Nanobody mutations against a Brachionus copper-transporting ATPase

The target is copper-transporting ATPase 1 isoform X2 from Brachionus, possibly a single domain of it: MSETTLKVNIEGMTCGSCSYKIECEVGDLPGVKEAKVDLAAKTGTFTYDTSSATGPAQILAKINELDFKASQV

The starting nanobody, numbered sequentially along its chain like the target, is: QVQLVESGGGSVQAGGSLRLSCAASGVDVYDVNMGWFRQAPGKQREFVAAILGEDGEPYYADSVKGRFTITRDNAKNTMYLQMDSLKPEDTAVYYCNARSSDGTSTHYKYWGQGTQVTVSS

Predicted starting complex, target first:
Amino acid sequence: MSETTLKVNIEGMTCGSCSYKIECEVGDLPGVKEAKVDLAAKTGTFTYDTSSATGPAQILAKINELDFKASQV
Amino acid sequence: QVQLVESGGGSVQAGGSLRLSCAASGVDVYDVNMGWFRQAPGKQREFVAAILGEDGEPYYADSVKGRFTITRDNAKNTMYLQMDSLKPEDTAVYYCNARSSDGTSTHYKYWGQGTQVTVSS
């Protein structure tokens, strides 16, 4: 109900496990309901509760902490 | 619904070996992406290894390549991490994780409670 979806371009995903890493780490942030990363498209789609502490800045920061380069679509 | 239970941690001297287990219930280990993460005191959790999809493709962090081997056993519904040539910097709490293979459902966002690995010099 108070959910929204952030679309992100993700650069630097050169390994087969990159989607799994991002999905696990972003998906573990408070309020994140879905995390899907498409390696071939170099994109991520993250659904989160807008009333939670997590928003676009936190999602982008988490991806960057994993040494990928994230930017909002 | 899904439960993950880690075991096999302990204390070992540098150069030694340990095998971690992650026993799964509520999900078939072949139907999910699974992996190991670790967290040392005062550090952020980091990726260690993953075994992805029905084919079981393994992937490793650069820091553990050649020393760690991830496998899974369908009969026991368990994922394993064989850790050889252990170093003090491998000291951490090791967590297993399972997620749906398409990444779209938080129902498959499960962590175990962790198992401690301590490597003494």
């Amino acid at each position: 109900m108070s959910e929204t979806t952030l679309k992100v371009n993700i650069e630097g995903m050169t390994c087969g496990s990159c989607s799994y890493k991002i999905e696990c780490e972003v998906g573990d942030l408070p309020g994140v309901k879905e995390a899907k990363v498409d390696l071939a498209a170099k994109t991520g789609t993250f659904t989160y509760d807008t009333s939670s502490a997590t928003g676009p800045a936190q999602i982008l920061a988490k991806i960057n902490e994993l040494d990928f380069k994230a930017s909002q679509v | 619904q899904v439960q993950l239970v880690e075991s096999g941690g302990g204390s070992v001297q540098a150069g030694g070996s340990l095998r971690l287990s992650c026993a799964a219930s509520g999900v078939d280990v072949y139907d999910v992406n699974m992996g190991w993460f670790r967290q040392a005191p005062g550090k952020q959790r980091e990726f260690v290894a993953a075994i992805l999809g029905e084919d079981g493709e393994p992937y490793y962090a650069d820091s553990v390549k050649g020393r760690f081997t991830i496998t899974r056993d369908n009969a026991k519904n368990t994922m394993y991490l064989q850790m050889d040539s252990l170093k003090p910097e491998d000291t951490a709490v090791y967590y297993c994780n399972a997620r749906s293979s398409d990444g779209t459902s938080t129902h498959y966002k499960y962590w175990g409670q962790g198992t401690q690995v301590t490597v003494s010099s």

All structures and binding effects described here are computational predictions, not measurements.

Design 1 applies T106→R/H107→R to the starting nanobody, which is the first template (the best design so far). In CDR3, T106 grazes target V32 and K33, while H107 has no steady partner. Is a gain, a loss or no change predicted?

Result: No real change, so the template stays. R106 forms a salt bridge with target E3, but R107 finds no partner and binder N97 loses contact with target C24.

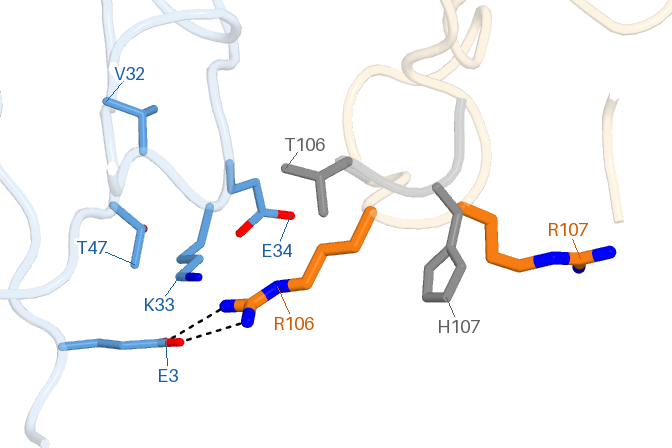
T106→R/H107→R near target E3, K33 and E34, with old side chains gray, new ones orange and target residues blue. Throughout, dashed lines are the polar contacts of just the one model drawn; the discussion ignores those that don't recur across predictions.

Design 2 is N33→F/G35→I in CDR1. Binder N33 rests against Y20 on the target's helix, and the backbone of G35 hydrogen-bonds to that tyrosine. Is this variant expected to bind worse?

Result: Yes, far worse. No reliable binding pose emerges. The larger side chains may crowd Y20, though the two mutations cannot be judged separately here.

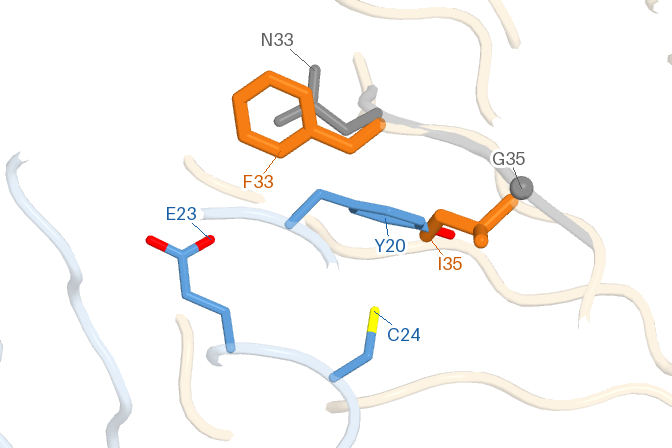
N33→F/G35→I overlaid on the template's pose, with target Y20, E23 and C24.

Design 3, Y108→G, removes a CDR3 ring that has no lasting contact with the target. Does the prediction favour or disfavour it?

Result: Neither, it seems. The glycine makes no lasting contact either, suggesting that the ring is dispensable. The template is unchanged.

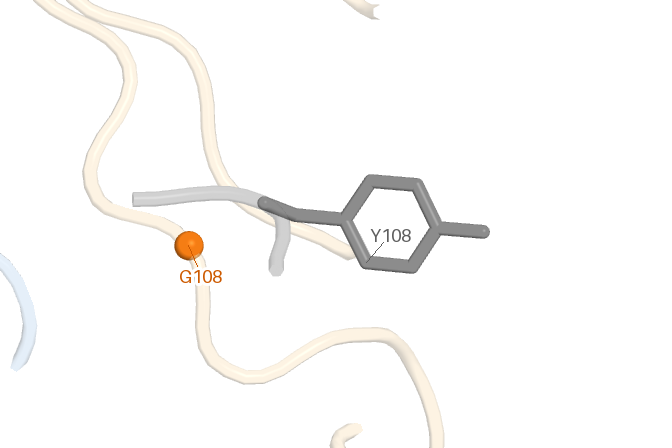
Y108→G, with the old binder overlaid on the new pose and no target residue close enough to draw.

Design 4, T106→S, trims a methyl group from the residue that brushes target V32 and K33. Would it hurt the modelled grip?

Result: No, predicted binding holds steady, and the template stays. Serine still brushes K33, and the methyl probably contributes little to so light a contact.

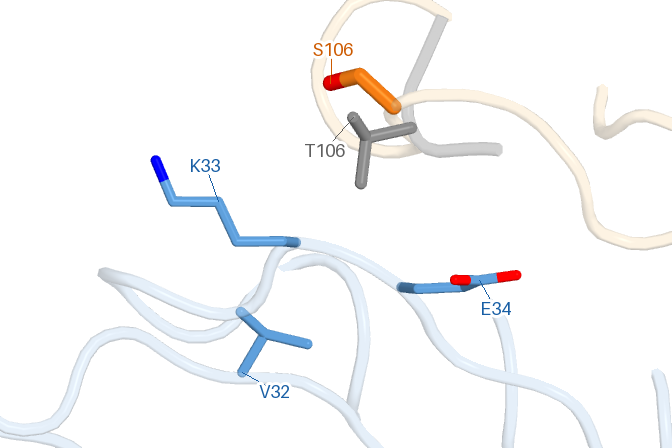
T106→S beside target V32, K33 and E34.

Design 5 combines L52→R/R99→N/T104→I. L52 in CDR2 lies against target S17 and Y20. In CDR3, R99 lies against target E23 and C24, and T104 just reaches target E34. Would the binder be expected to bind better or worse?

Result: Worse, apparently, and its placement becomes uncertain. A charge beside the Y20 ring or a shorter reach from position 99 could be responsible, but no mutation is isolated.

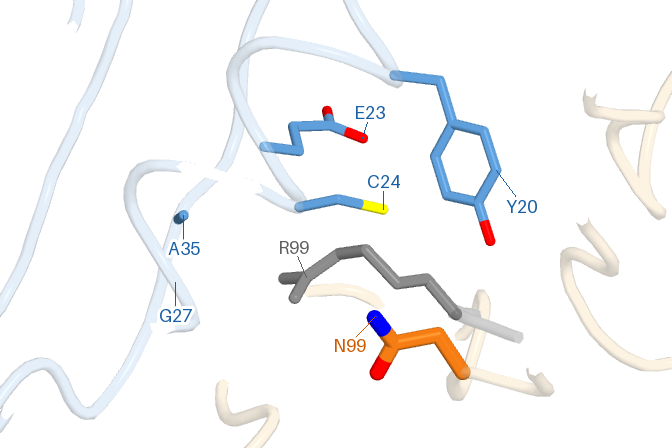
R99→N with target Y20, E23, C24, G27 and A35.

Design 6 is G35→F alone, at the CDR1 glycine whose backbone bonds to target Y20. Is it computed to be a stronger or a weaker candidate?

Result: Much weaker, with no dependable pose. Glycine's lack of a side chain probably lets Y20 approach the backbone, and a phenyl ring would fill that space.

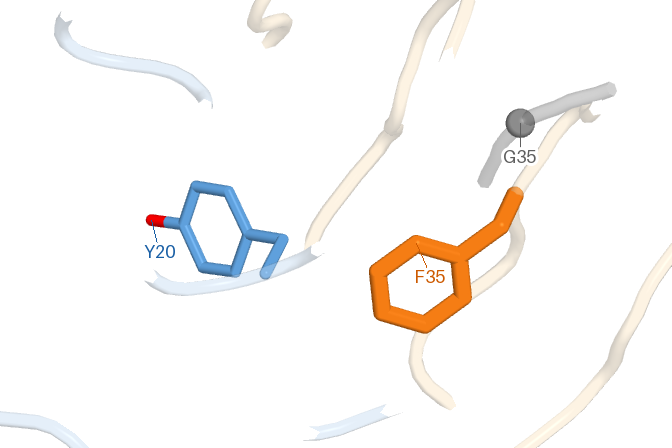
G35→F beside target Y20.

Design 7 makes three CDR3 mutations, R99→K/Y108→G/K109→S. R99 leans on target E23 and C24, while Y108 and K109 have no steady partners. Does the prediction show a gain, a loss or no change?

Result: A gain, and this becomes the template. K99 meets target Y20 and E23 and hydrogen-bonds to the backbone of target A35. G108 now skims target G27, V32 and K33, and S109 skims C24. Smaller side chains may let the loop settle between the target's helix and strand. Y108→G alone was neutral, so it is not sufficient, and the credit stays with the combination.

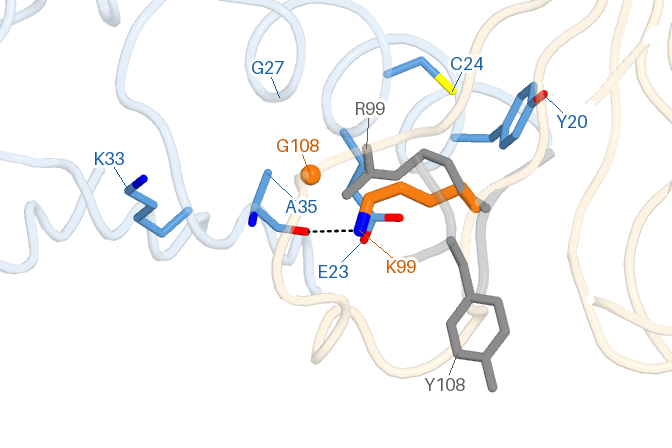
R99→K/Y108→G among target Y20, E23, C24, G27, K33 and A35.

Design 8, Y59→R, replaces a CDR2 tyrosine that covers target G16 and S17. Is this variant predicted to bind worse?

Result: Yes, worse. Arginine reaches the same residues, while binder W111 loses a hydrogen bond to target D28. The contacts do not clearly explain the loss, though a flat ring may suit this small, uncharged patch better than a flexible, charged chain.

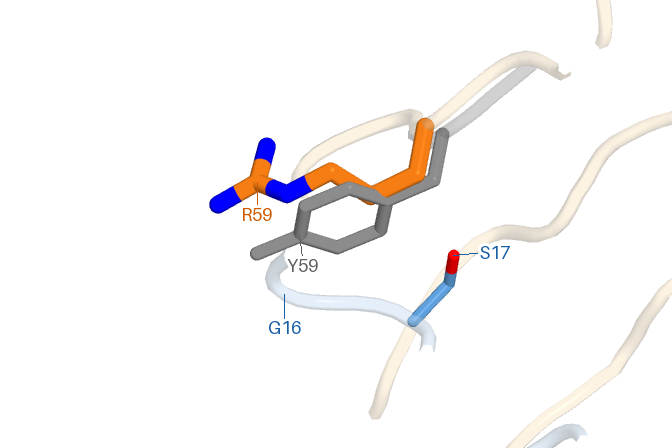
Y59→R beside target G16 and S17.

Design 9 is T106→H, where the template's threonine lightly touches target K33. Does it favour or disfavour modelled binding?

Result: Neither, it seems, and the template stays. Histidine keeps the same faint contact and, like serine, appears to find nothing more to hold.

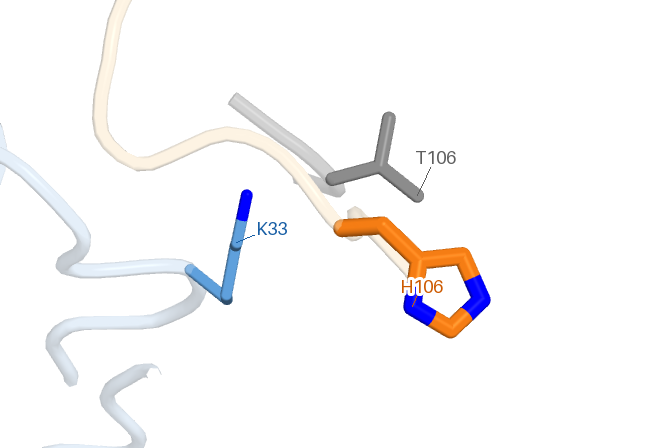
T106→H beside target K33.

Design 10, G35→P, changes the binder glycine that hydrogen-bonds to target Y20 through its backbone. Would it hurt the predicted grip?

Result: Yes, it would weaken it greatly, and no trustworthy pose is found. Proline removes the backbone NH and restricts the chain's shape. Like phenylalanine, it also adds atoms where there seems to be no room.

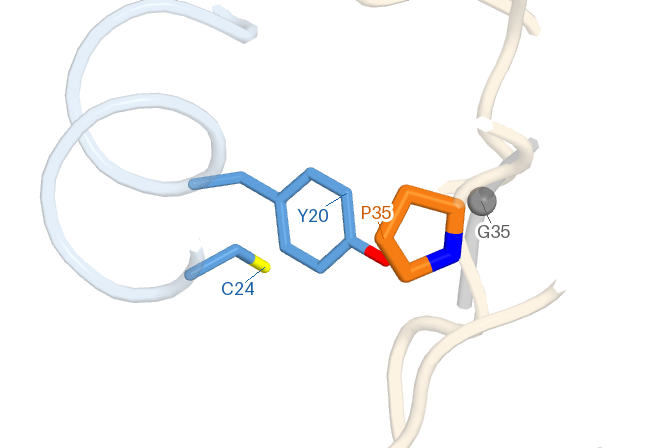
G35→P overlaid on the template's pose, with target Y20 and C24.

Design 11 pairs N33→L/S100→G. Binder N33 sits against target Y20, and S100 in CDR3 has no regular target contact. Is binding expected to be better or worse?

Result: Far worse, and the complex cannot be placed reliably. The site beside Y20 may prefer a small polar residue, or glycine may loosen CDR3. This pair cannot distinguish the two explanations.

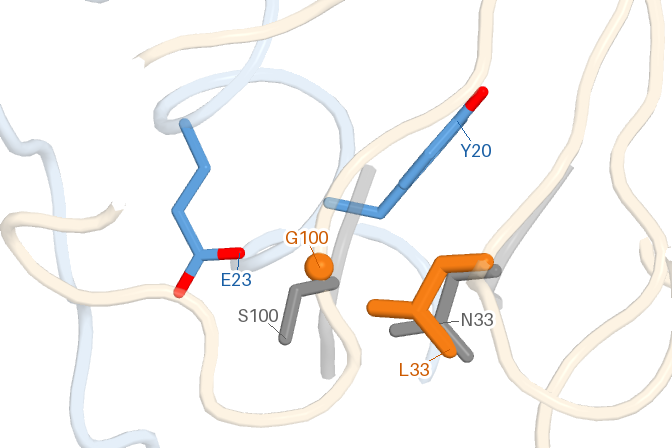
N33→L/S100→G overlaid on the template's pose, with target Y20 and E23.

Design 12, T104→D, puts an acid at a CDR3 position that grazes target E34. Is it a stronger or a weaker candidate in the prediction?

Result: Neither; it seems equivalent, and the template stays. D104 has no steady contact, which may spare it repulsion from E34. Binder W111 again loses its bond to target D28, so that loss alone is unlikely to explain design 8.

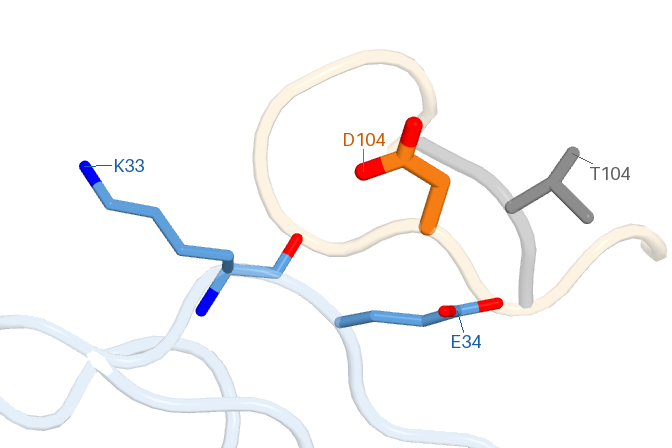
T104→D near target K33 and E34.

Design 13 is G35→P/T104→N/S105→D. Binder G35 bonds to target Y20, T104 brushes target E34, and S105 brushes target K33 and E34. Is the computed effect a gain, a loss or no change?

Result: A large loss, without a credible pose. G35→P did as much alone, so little can be learned about the two CDR3 mutations.

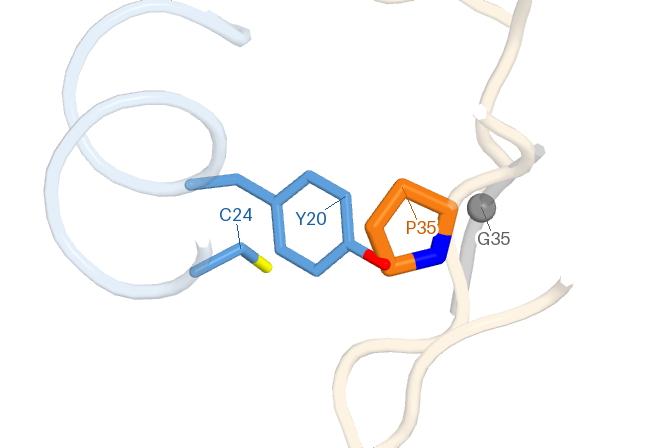
G35→P laid onto the template's pose, with target Y20 and C24.

Design 14 introduces M34→V/N97→V. M34 in CDR1 has only slight contact with target Y20. N97 in CDR3 hydrogen-bonds to Y20 through both backbone and side chain, and rests on target C24. Is this variant expected to bind worse?

Result: No, better, and it becomes the template. V34 still only grazes Y20. V97 gives up the side-chain bond but keeps the backbone bond and the C24 contact. Elsewhere, binder F47 gains contact with target S17, K99 settles against target A35, and G108 forms a backbone-to-backbone bond with target V32, while W111 loses its bond to D28. A compact hydrophobic residue may suit the surface by C24, but either valine could be responsible.

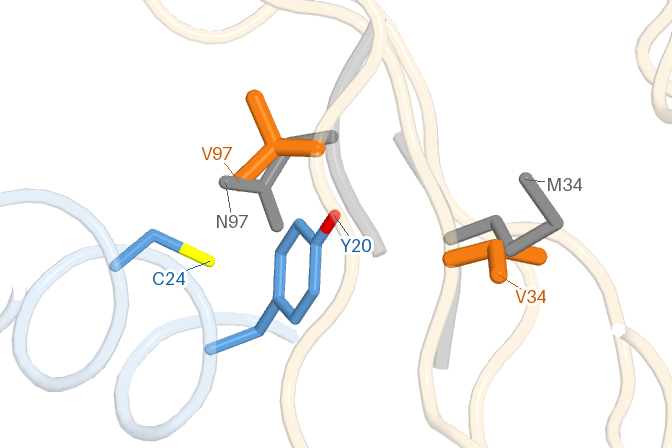
M34→V/N97→V with target Y20 and C24.

Design 15 is K99→R/G108→L. In the template, K99 lies against target E23 and A35, forms a salt bridge with E34 and bonds to the A35 backbone. G108 pairs its backbone with target V32. Does the prediction favour or disfavour these mutations?

Result: It strongly disfavours them. R99 keeps the A35 bond but makes its salt bridge with E23 instead. L108 loses the V32 bond and only skims target K33, and binder S109 loses its bonds to target C24 and G27. Leucine may push the loop away now that it lies close, whereas the earlier Y108 was not engaged with the target. The arginine may share the blame.

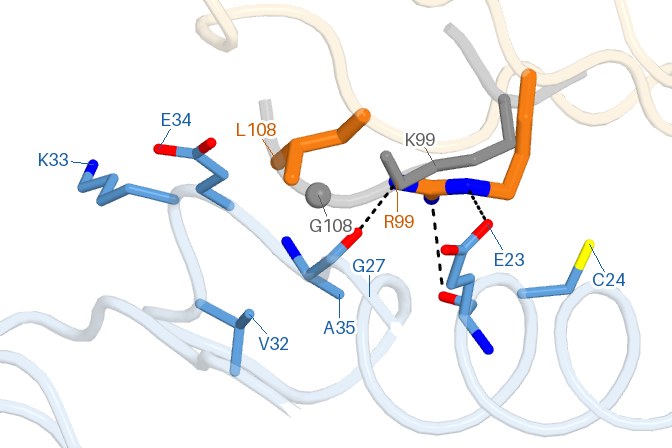
K99→R/G108→L with target E23, C24, G27 and V32 through A35.

Design 16 combines L52→F/S101→D/S109→L. Binder L52 leans on target Y20, and S101 just reaches target K36. S109 lies against target C24 and G27 and hydrogen-bonds to the backbones of C24, G27 and D28. Would these mutations hurt the modelled grip?

Result: No, predicted binding holds steady, and the template stays. F52 covers both target S17 and Y20, and K99 gains a salt bridge with target E23. However, D101 sits near the like-charged E23, and L109 stays against the helix without its hydrogen bonds. Binder G108 also loses its bond to target V32, and K99 and W111 lose contact with target A35 and E25, respectively. The gains and losses may cancel.

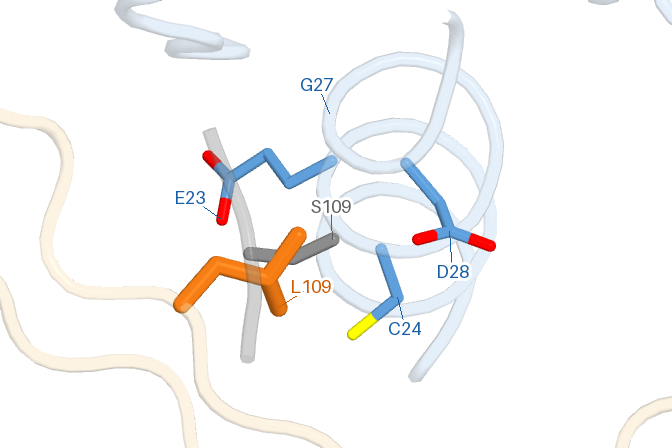
S109→L with target E23, C24, G27 and D28.

Design 17 is T106→R alone, replacing the threonine that grazes target K33. Would the binder be predicted to bind better or worse?

Result: Better, and the mutation is kept. R106 forms a salt bridge with target E3 and a backbone hydrogen bond with target E34. Its length and charge probably supply what serine and histidine could not. The same bridge brought no gain in design 1, perhaps because H107→R came with it or because CDR3 was not yet seated against the target.

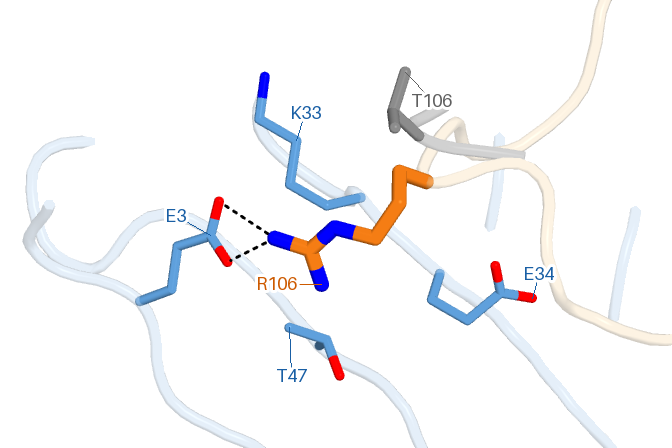
T106→R with target E3, K33, E34 and T47.

Design 17 is the best overall. It carries M34→V/N97→V/R99→K/T106→R/Y108→G/K109→S and is predicted to bind far better than the start, with a confidently modelled interface. Its sequence is: QVQLVESGGGSVQAGGSLRLSCAASGVDVYDVNVGWFRQAPGKQREFVAAILGEDGEPYYADSVKGRFTITRDNAKNTMYLQMDSLKPEDTAVYYCVAKSSDGTSRHGSYWGQGTQVTVSS

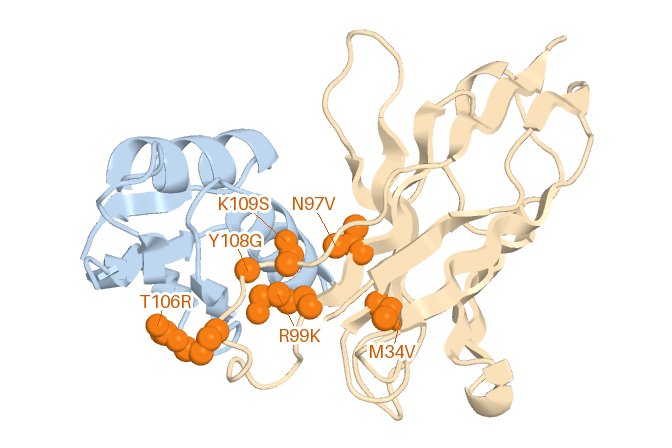
The whole final complex, with the target pale blue, the binder pale orange and side chains that differ from the start as orange spheres.

The predictions favour a binder that encloses target Y20 with N33, F37, F47, A50 and L52, and bonds to it through the backbones at 35 and 97. They favour glycine at 35, tyrosine at 59 over target G16 and S17, and valines at 34 and 97, tested only as a pair. Framework R45 pairs with target E25 and D28, and W111 rests on the same helix, though neither was varied.

In CDR3, they favour long, positive side chains that reach target acids: K99 to E34 and R106 to E3. Small G108 and S109 appear to let the loop lie close, so that binder residues 107, 108 and 109 bond backbone to backbone with target K33, V32 and G27.

The clearest things to avoid are bulk or proline at binder position 35 and arginine at 59. Hydrophobic replacements at 33 and the K99→R/G108→L pair also look unfavourable, though that evidence comes only from combined mutations.